Designing an antibody against the sulfur carrier protein ThiS

The starting design is an antibody Fv whose heavy chain (HC) and light chain (LC) rest their loops against strands and loops of ThiS from Anaerovibrio. All structures and outcomes here are model predictions, not experimental results.

Target: MEGCAVIINGVQEAAEGKSVAQVLQEKGIDLSNVAVERNGEIVPKRQYDSVILTAEDRLEIVSFVGGG

Starting design: VH: EVQLVESGGGLVQPGGSLRLSCAASGFTLSNFRMNWVRQAPGKGLEWVGQIGYEVLGGTTHYAESVKGRFTISRDDSKNSLYLQMNSLKTEDTAVYYCARLHGTSPNDAYWGQGTTVTVSS VL: DIVMTQTPLSLSVTPGQPASISCKSSQSIKDKNGYTLLNWVLQKPGQSPQRLIYEVSKRDSGVPDRFSGSGSGTDFTLKISRVEAEDVGVYYCMQLLDISTFGQGTKLEIK

Here is the predicted structure of the unmutated complex.
């Protein structure tokens, strides 16, 4: 059943109302080597604490190589 | 409101060069994948190339028909996208659109009005 | 490159009648997260292109519900249940998996 959950890397999760920072912390993800895409837009790291996820948001947590 | 405004089109001879600009307003251009798409007179849409997210290195990709001749860049301080076109051929004659295509939400794809490039001897 | 093939390339329809446009991709356009990245774009005469449908079947706000998209795998369809005069233009399917490619376009005219 498709719901109003937040979708993270293609998986529905109960993350509505959480910040991007909270999601990353709960997943144990090191912030130094990832980028976060929300609905096709990169979320700047300075905004991780202030961007609050809403129902049907699509979050893609993207690893990258070579930057650190 | 989101806007994309292309400029820099004109008449140029084969073998010449031209630089197109796209001024973006209402969003931070470097946070999105941005595309150039063209349309030859009376023809369909043809993707030209893309520049990726700045944070992921701004990697560019090009259609085979323009690879090696066209270069996409952006200037974050001006929130602007550019298409440098070198070694122009008559088949490059088209309206060139700047476009934000990869939205996953309602009404989050945007096209500019286009700028016309004519390559003619 | 992923080739997108549209049929028909031209369609002449009596107002009020249905229309159907087929789009076939040369390979899967499903991303690693399971989304099928197929959009439908309309270019009305003298205008810039505009998106109608994204991710196979999702309508943008303001797009009438007489437009519907469907499909899976490599076969996709745009249907207009009742064509109106304002629907004239060229319809493109496009894929957005990594780079973008467009179908050839389908010109819709009113008989």
């Amino acid at each position: 059943m498709e719901g109003c959950a937040v979708i993270i890397n293609g998986v529905q999760e109960a993350a509505e109302g959480k910040s991007v920072a909270q999601v990353l912390q709960e997943k144990g993800i090191d912030l130094s080597n990832v980028a976060v895409e929300r609905n096709g837009e990169i979320v700047p790291k300075r905004q991780y604490d202030s961007v609050i996820l809403t129902a049907e948001d699509r979050l893609e947590i993207v690893s990258f190589v070579g930057g650190g | 409101e989101v806007q994309l405004v292309e400029s820099g089109g004109g008449l140029v001879q084969p073998g010449g060069s031209l630089r197109l600009s796209c001024a973006a307003s209402g969003f931070t251009l470097s946070n999105f994948r941005m595309n150039w798409v063209r349309q030859a007179p009376g023809k369909g849409l043809e993707w030209v190339g893309q520049i990726g997210y700045e944070v992921l290195g701004g990697t560019t990709h090009y259609a085979e028909s323009v690879k090696g001749r066209f270069t996409i860049s952006r200037d974050d301080s001006k929130n602007s996208l550019y298409l440098q076109m070198n070694s122009l051929k008559t088949e490059d004659t088209a309206v060139y659109y700047c476009a934000r295509l990869h939205g996953t939400s309602p009404n989050d794809a945007y096209w500019g009005q286009g700028t016309t490039v004519t390559v003619s001897s | 490159d992923i080739v997108m093939t549209q049929t028909p390339l031209s369609l002449s329809v009596t107002p009020g009648q249905p229309a159907s446009i087929s789009c076939k991709s040369s390979q899967s356009i499903k991303d690693k997260n399971g989304y099928t990245l197929l959009n439908w774009v309309l270019q009305k005469p003298g205008q810039s292109p505009q998106r109608l449908i994204y991710e196979v079947s999702k309508r943008d706000s303001g797009v009438p519900d007489r437009f519907s998209g469907s499909g899976s795998g490599t076969d996709f369809t745009l249907k207009i249940s009742r064509v109106e005069a304002e629907d004239v233009g060229v319809y493109y399917c496009m894929q957005l998996l990594d780079i973008s490619t467009f179908g050839q376009g389908t010109k819709l005219e009113i008989k």

Numbering runs sequentially along each chain, and residues marked HC or LC are the binder's. HC Asn31, HC Phe32, HC Tyr53 and HC Val55 gather around the target's Gly40 to Ile42, while HC Leu56 touches its Phe64. HC Thr104, LC Tyr35 and LC Glu55 meet target Arg58, and LC Asn33 hydrogen-bonds to target Glu60.

Does arginine in place of HC Asn31, which lies against target Glu41 and Ile42, make a better or a worse binder? A better one, by prediction, and it becomes the running best. Arginine keeps the backbone hydrogen bond to Ile42, reaches target Pro44 and forms a salt bridge with Glu41, while HC Arg33 pairs with target Glu37. These attractions probably outweigh the new arginine's closeness to the target's positive Arg46.

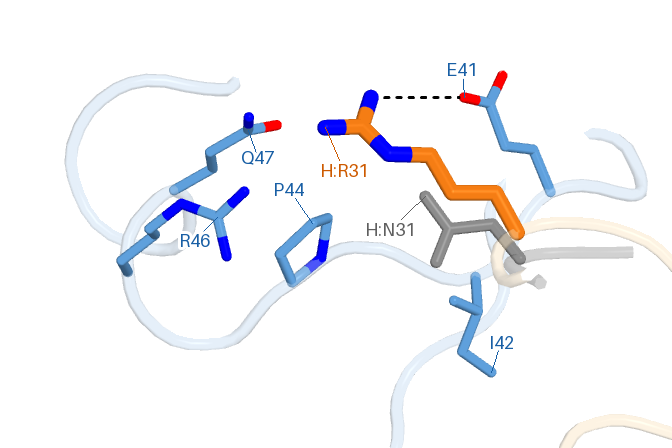
Arginine (orange) in place of HC Asn31 (gray), with target Glu41, Ile42, Pro44 and Arg46 (blue). Here and below, any dashes link polar atoms that lie close in one sampled model; the text counts only contacts that most of the models share.

HC Tyr53 touches target Ile42 and hydrogen-bonds to Glu37 and the Gly40 backbone; LC Tyr35 touches target Ile7 and hydrogen-bonds to Arg58. Do leucine in place of the first and phenylalanine in place of the second favour binding or disfavour it? They are predicted to disfavour it strongly. The variant cannot be placed reliably on the target. Both edits remove a hydroxyl, so lost hydrogen bonds may be responsible, but neither edit can be singled out.

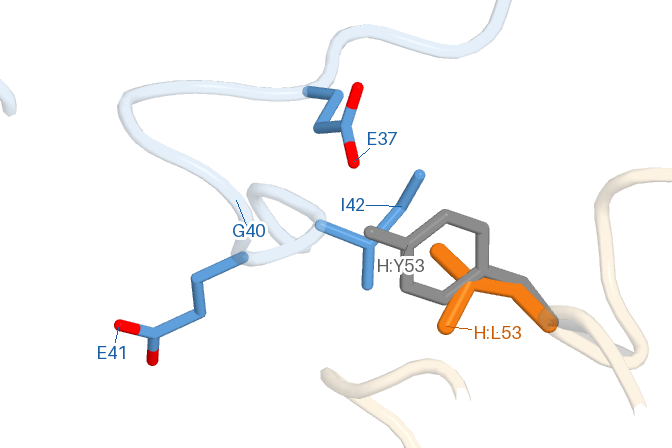
Leucine in place of HC Tyr53, laid onto the earlier pose beside target Glu37, Gly40 and Ile42.

HC Arg33 and HC Tyr53 both engage target Glu37. In what direction, if any, would lysine in place of that arginine and histidine in place of that tyrosine move binding? Sharply upward, in the model, and both edits join the running best. Lysine makes no lasting contact, while histidine keeps target Ile42 and the Gly40 hydrogen bond. HC Phe32 now meets Gly40, and HC Leu56 meets Ile42. A smaller ring may let the loops settle closer, although the credit belongs to the pair.

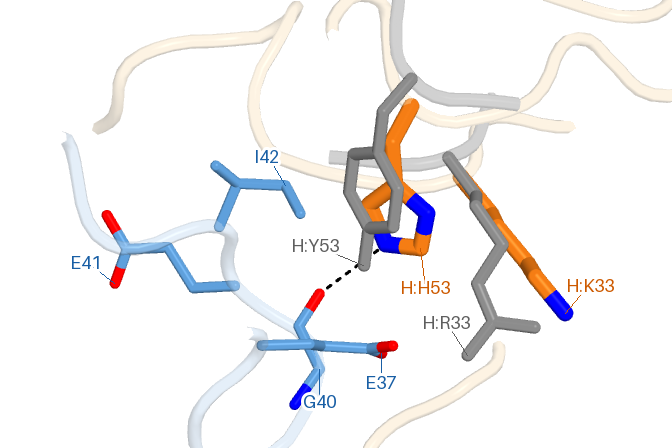
Histidine in place of HC Tyr53 and lysine in place of HC Arg33, with target Glu37, Gly40 and Ile42.

Does glutamate in place of HC His53, the partner of target Gly40 and Ile42, help or hurt? It hurts predicted binding badly. The Ile42 contact survives, but the Gly40 hydrogen bond goes and a negative charge sits near target Glu37. Repulsion and the missing hydrogen-bond donor are the likely causes.

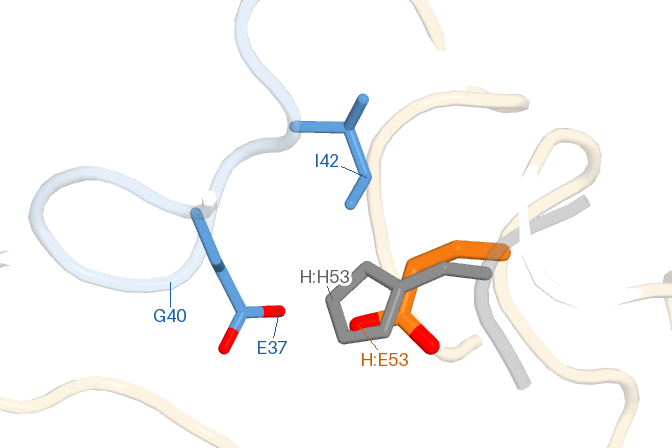
Glutamate in place of HC His53, with target Glu37, Gly40 and Ile42.

HC Val55 rests on target Ile42. Should tyrosine in its place be a priority when choosing binders to make? No; expected binding falls steeply. Tyrosine still touches Ile42, but HC Arg31 no longer nestles against that residue, and HC Leu56 loses target Val62. The bulky ring seems to disturb its neighbours.

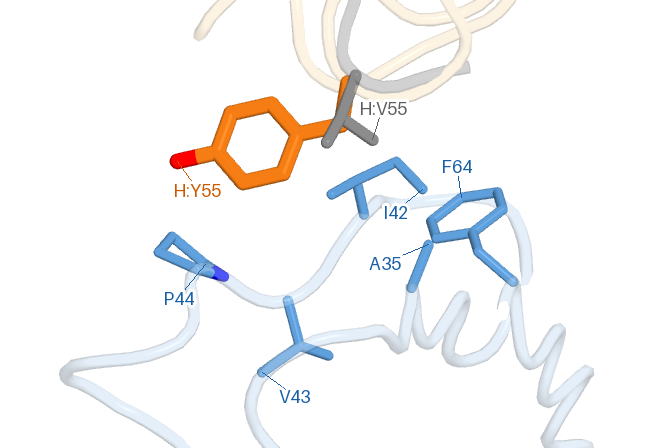
Tyrosine in place of HC Val55, with target Ala35, Ile42 and Phe64.

HC Arg31 spans target Glu41, Ile42 and Pro44, and LC Tyr35 leans on target Arg58. Is the binder better or worse with asparagine in place of the former and arginine in place of the latter? Far worse, as computed, with no dependable bound arrangement. Giving up the Glu41 salt bridge and putting a positive charge by Arg58 could both contribute.

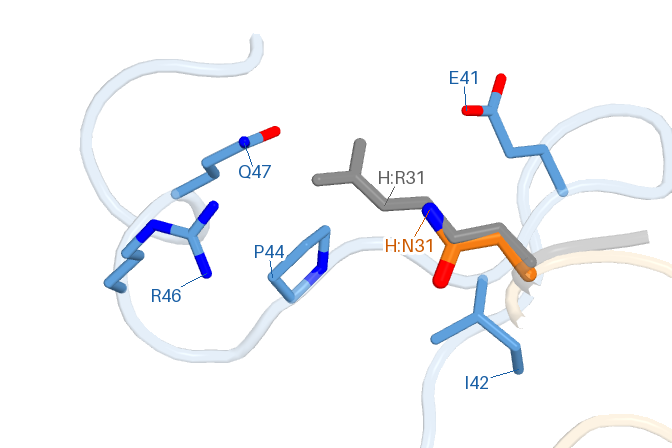
Asparagine in place of HC Arg31, with target Glu41, Ile42 and Pro44.

Does arginine in place of LC Tyr35, against target Arg58, favour or disfavour binding on its own? It heavily disfavours modelled binding. The arginines lie together, and HC Thr104 loses its contact with Arg58. Charge repulsion plausibly outweighs a new hydrogen bond from HC Ser105 to target Asn39.

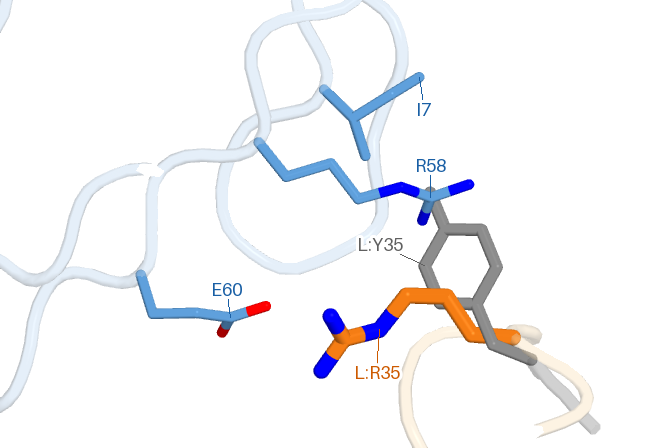
Arginine in place of LC Tyr35, with target Ile7, Arg58 and Glu60.

HC His53 meets target Gly40 and Ile42, whereas HC Asp108 only grazes target Asn39. Which way would binding move with isoleucine in place of the histidine and glutamine in place of the aspartate? Far downward, by prediction. The model finds no convincing placement. Isoleucine's side chain cannot hydrogen-bond to Gly40, a possible cause, though glutamine's share is unknown.

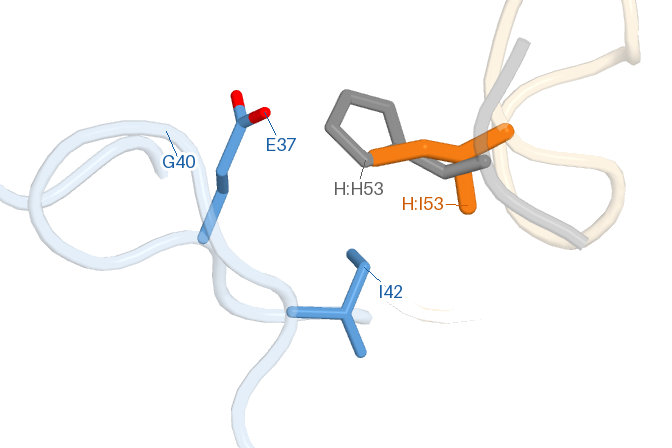
Isoleucine in place of HC His53, with target Glu37, Gly40 and Ile42.

Does isoleucine in place of HC Arg31, the salt-bridge partner of target Glu41, help or hurt? It is predicted to hurt greatly, and the new contacts are uncertain. Isoleucine lacks both arginine's charge and asparagine's polarity, so it probably makes a poor neighbour for Glu41.

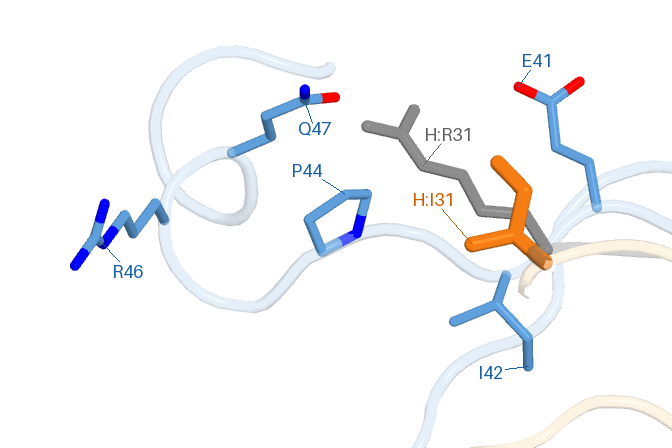
Isoleucine in place of HC Arg31, with target Glu41, Ile42 and Pro44.

HC Phe32 covers target Gly40 and Glu41. Does lysine in its place deserve priority? No; computed binding drops a long way, and no trustworthy complex emerges. Although lysine might seem to suit Glu41, the aromatic ring may be needed to lie along the target loop or to brace its own.

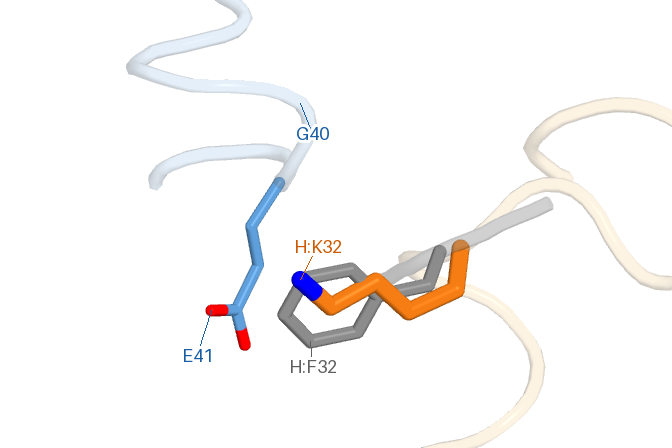
Lysine in place of HC Phe32, with target Gly40 and Glu41.

Would aspartate in place of LC Tyr35, which lies along target Arg58, give a better or a worse binder? A much worse one, the model predicts. Aspartate does form a salt bridge with Arg58, so the contacts alone do not explain the drop. Since either charge fares badly here, tyrosine's broad ring may be what matters.

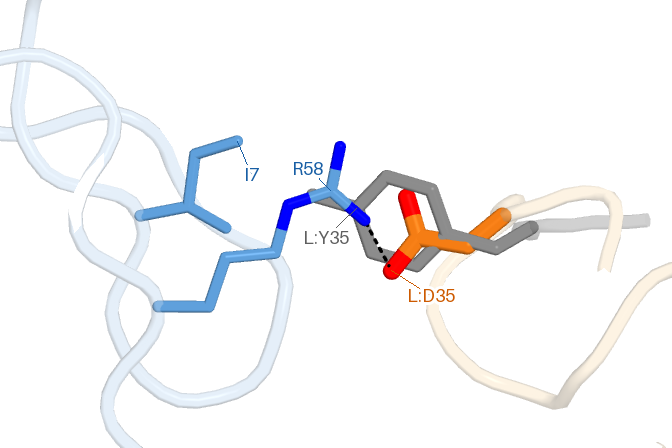
Aspartate in place of LC Tyr35, with target Ile7 and Arg58.

HC His53 bonds to target Gly40, and HC Thr104 touches target Arg58. Is binding favoured or disfavoured by glutamate in place of the histidine with tryptophan in place of the threonine? Strongly disfavoured, in the prediction. The binder shifts, tryptophan meets target Asn39 and Arg58, and HC Leu56 leaves target Val62. Glutamate again sits near target Glu37 and was very costly alone, so this trial says little about tryptophan.

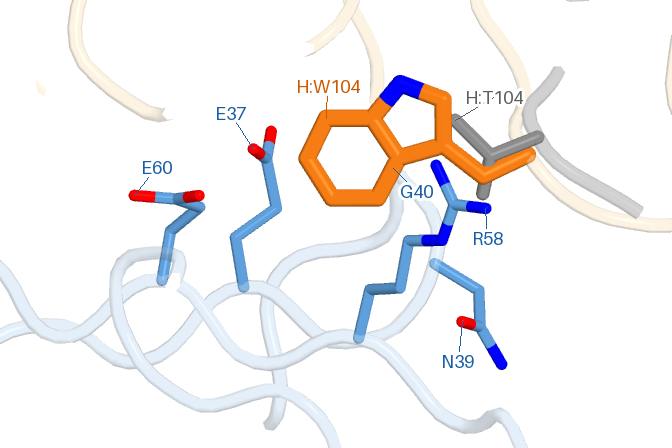
Tryptophan in place of HC Thr104, with target Glu37, Asn39 and Arg58.

LC Asn33 contacts target Gly10 and Glu60, and HC His53 contacts target Gly40 and Ile42. Where does binding go with phenylalanine in place of the asparagine and tyrosine in place of the histidine? Downward, as modelled. Phenylalanine trades the Glu60 hydrogen bond for contact with target Ile7, Arg58 and Leu59. Tyrosine bonds to target Glu37 and Gly40, but nearby HC residues lose packing against Gly40 and Ile42. Either change could account for the decline.

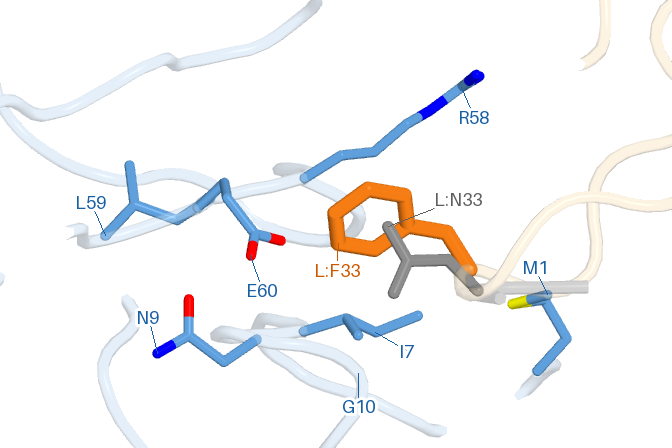
Phenylalanine in place of LC Asn33, with the old binder laid onto the new pose near target Ile7, Arg58, Leu59 and Glu60.

Does it help or hurt to put tyrosine in place of HC His53, at target Gly40, and proline in place of HC Thr104, at target Arg58? It hurts expected binding. Proline touches target Asn39 instead of Arg58. Tyrosine again bonds to target Glu37, and again HC Phe32 loses Gly40 and HC Leu56 loses target Ile42. The repetition suggests that histidine fits better, though no trial isolates that comparison.

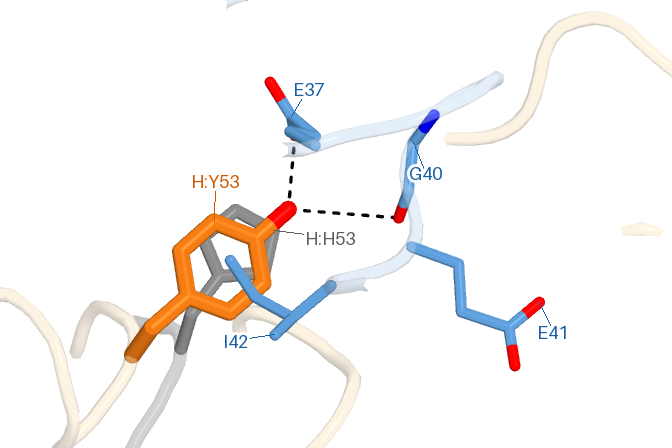
Tyrosine in place of HC His53, with target Glu37, Gly40 and Ile42.

LC Asn33 touches target Gly10 and hydrogen-bonds to Glu60. Should histidine in its place be prioritized? Yes; predicted binding rises, and the edit enters the running best. Histidine keeps those contacts and also presses against target Asn9 and Glu60. Its ring probably adds contact surface without sacrificing the hydrogen bond.

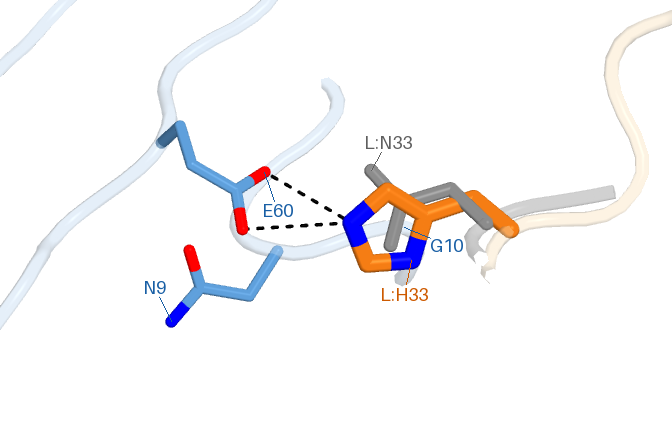
Histidine in place of LC Asn33, with target Asn9, Gly10 and Glu60.

The overall best design carries HC Arg31, HC Lys33, HC His53 and LC His33, and is predicted to bind far better than the start. In its confidently modelled interface, HC His53 also hydrogen-bonds to target Glu37, and LC Lys32 forms a salt bridge with target Glu60.

Final design: VH: EVQLVESGGGLVQPGGSLRLSCAASGFTLSRFKMNWVRQAPGKGLEWVGQIGHEVLGGTTHYAESVKGRFTISRDDSKNSLYLQMNSLKTEDTAVYYCARLHGTSPNDAYWGQGTTVTVSS VL: DIVMTQTPLSLSVTPGQPASISCKSSQSIKDKHGYTLLNWVLQKPGQSPQRLIYEVSKRDSGVPDRFSGSGSGTDFTLKISRVEAEDVGVYYCMQLLDISTFGQGTKLEIK

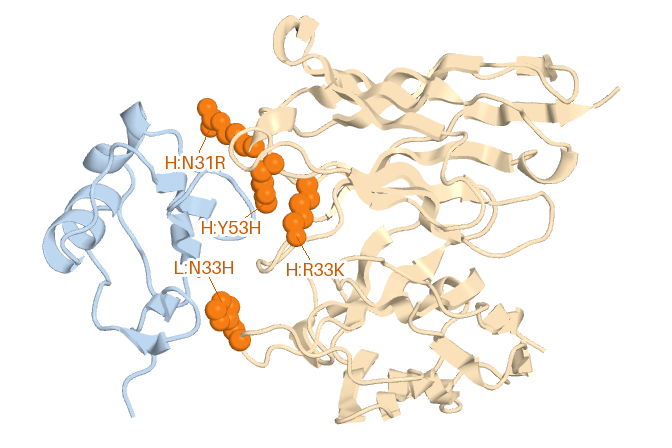
The whole final complex, with the target pale blue, the binder pale orange and side chains that differ from the start as orange spheres.

Around the target's Glu37 and Gly40 to Ile42, the predictions favour arginine at HC 31 to pair with Glu41, an aromatic ring at HC 32, and a compact hydrogen-bond donor at HC 53, best seen as histidine alongside HC Lys33. Modest nonpolar side chains, HC Val55 and HC Leu56, cover target Ala35, Ile42, Val62 and Phe64. At target Arg58 the predictions favour keeping LC Tyr35, with HC Thr104 and LC Glu55 nearby, and at target Glu60 they favour a hydrogen-bonding ring at LC 33. They argue against isoleucine at HC 31, lysine at HC 32, bulk at HC 55, either charge at LC 35, and an acid at HC 53, where paired edits also cast doubt on purely nonpolar side chains.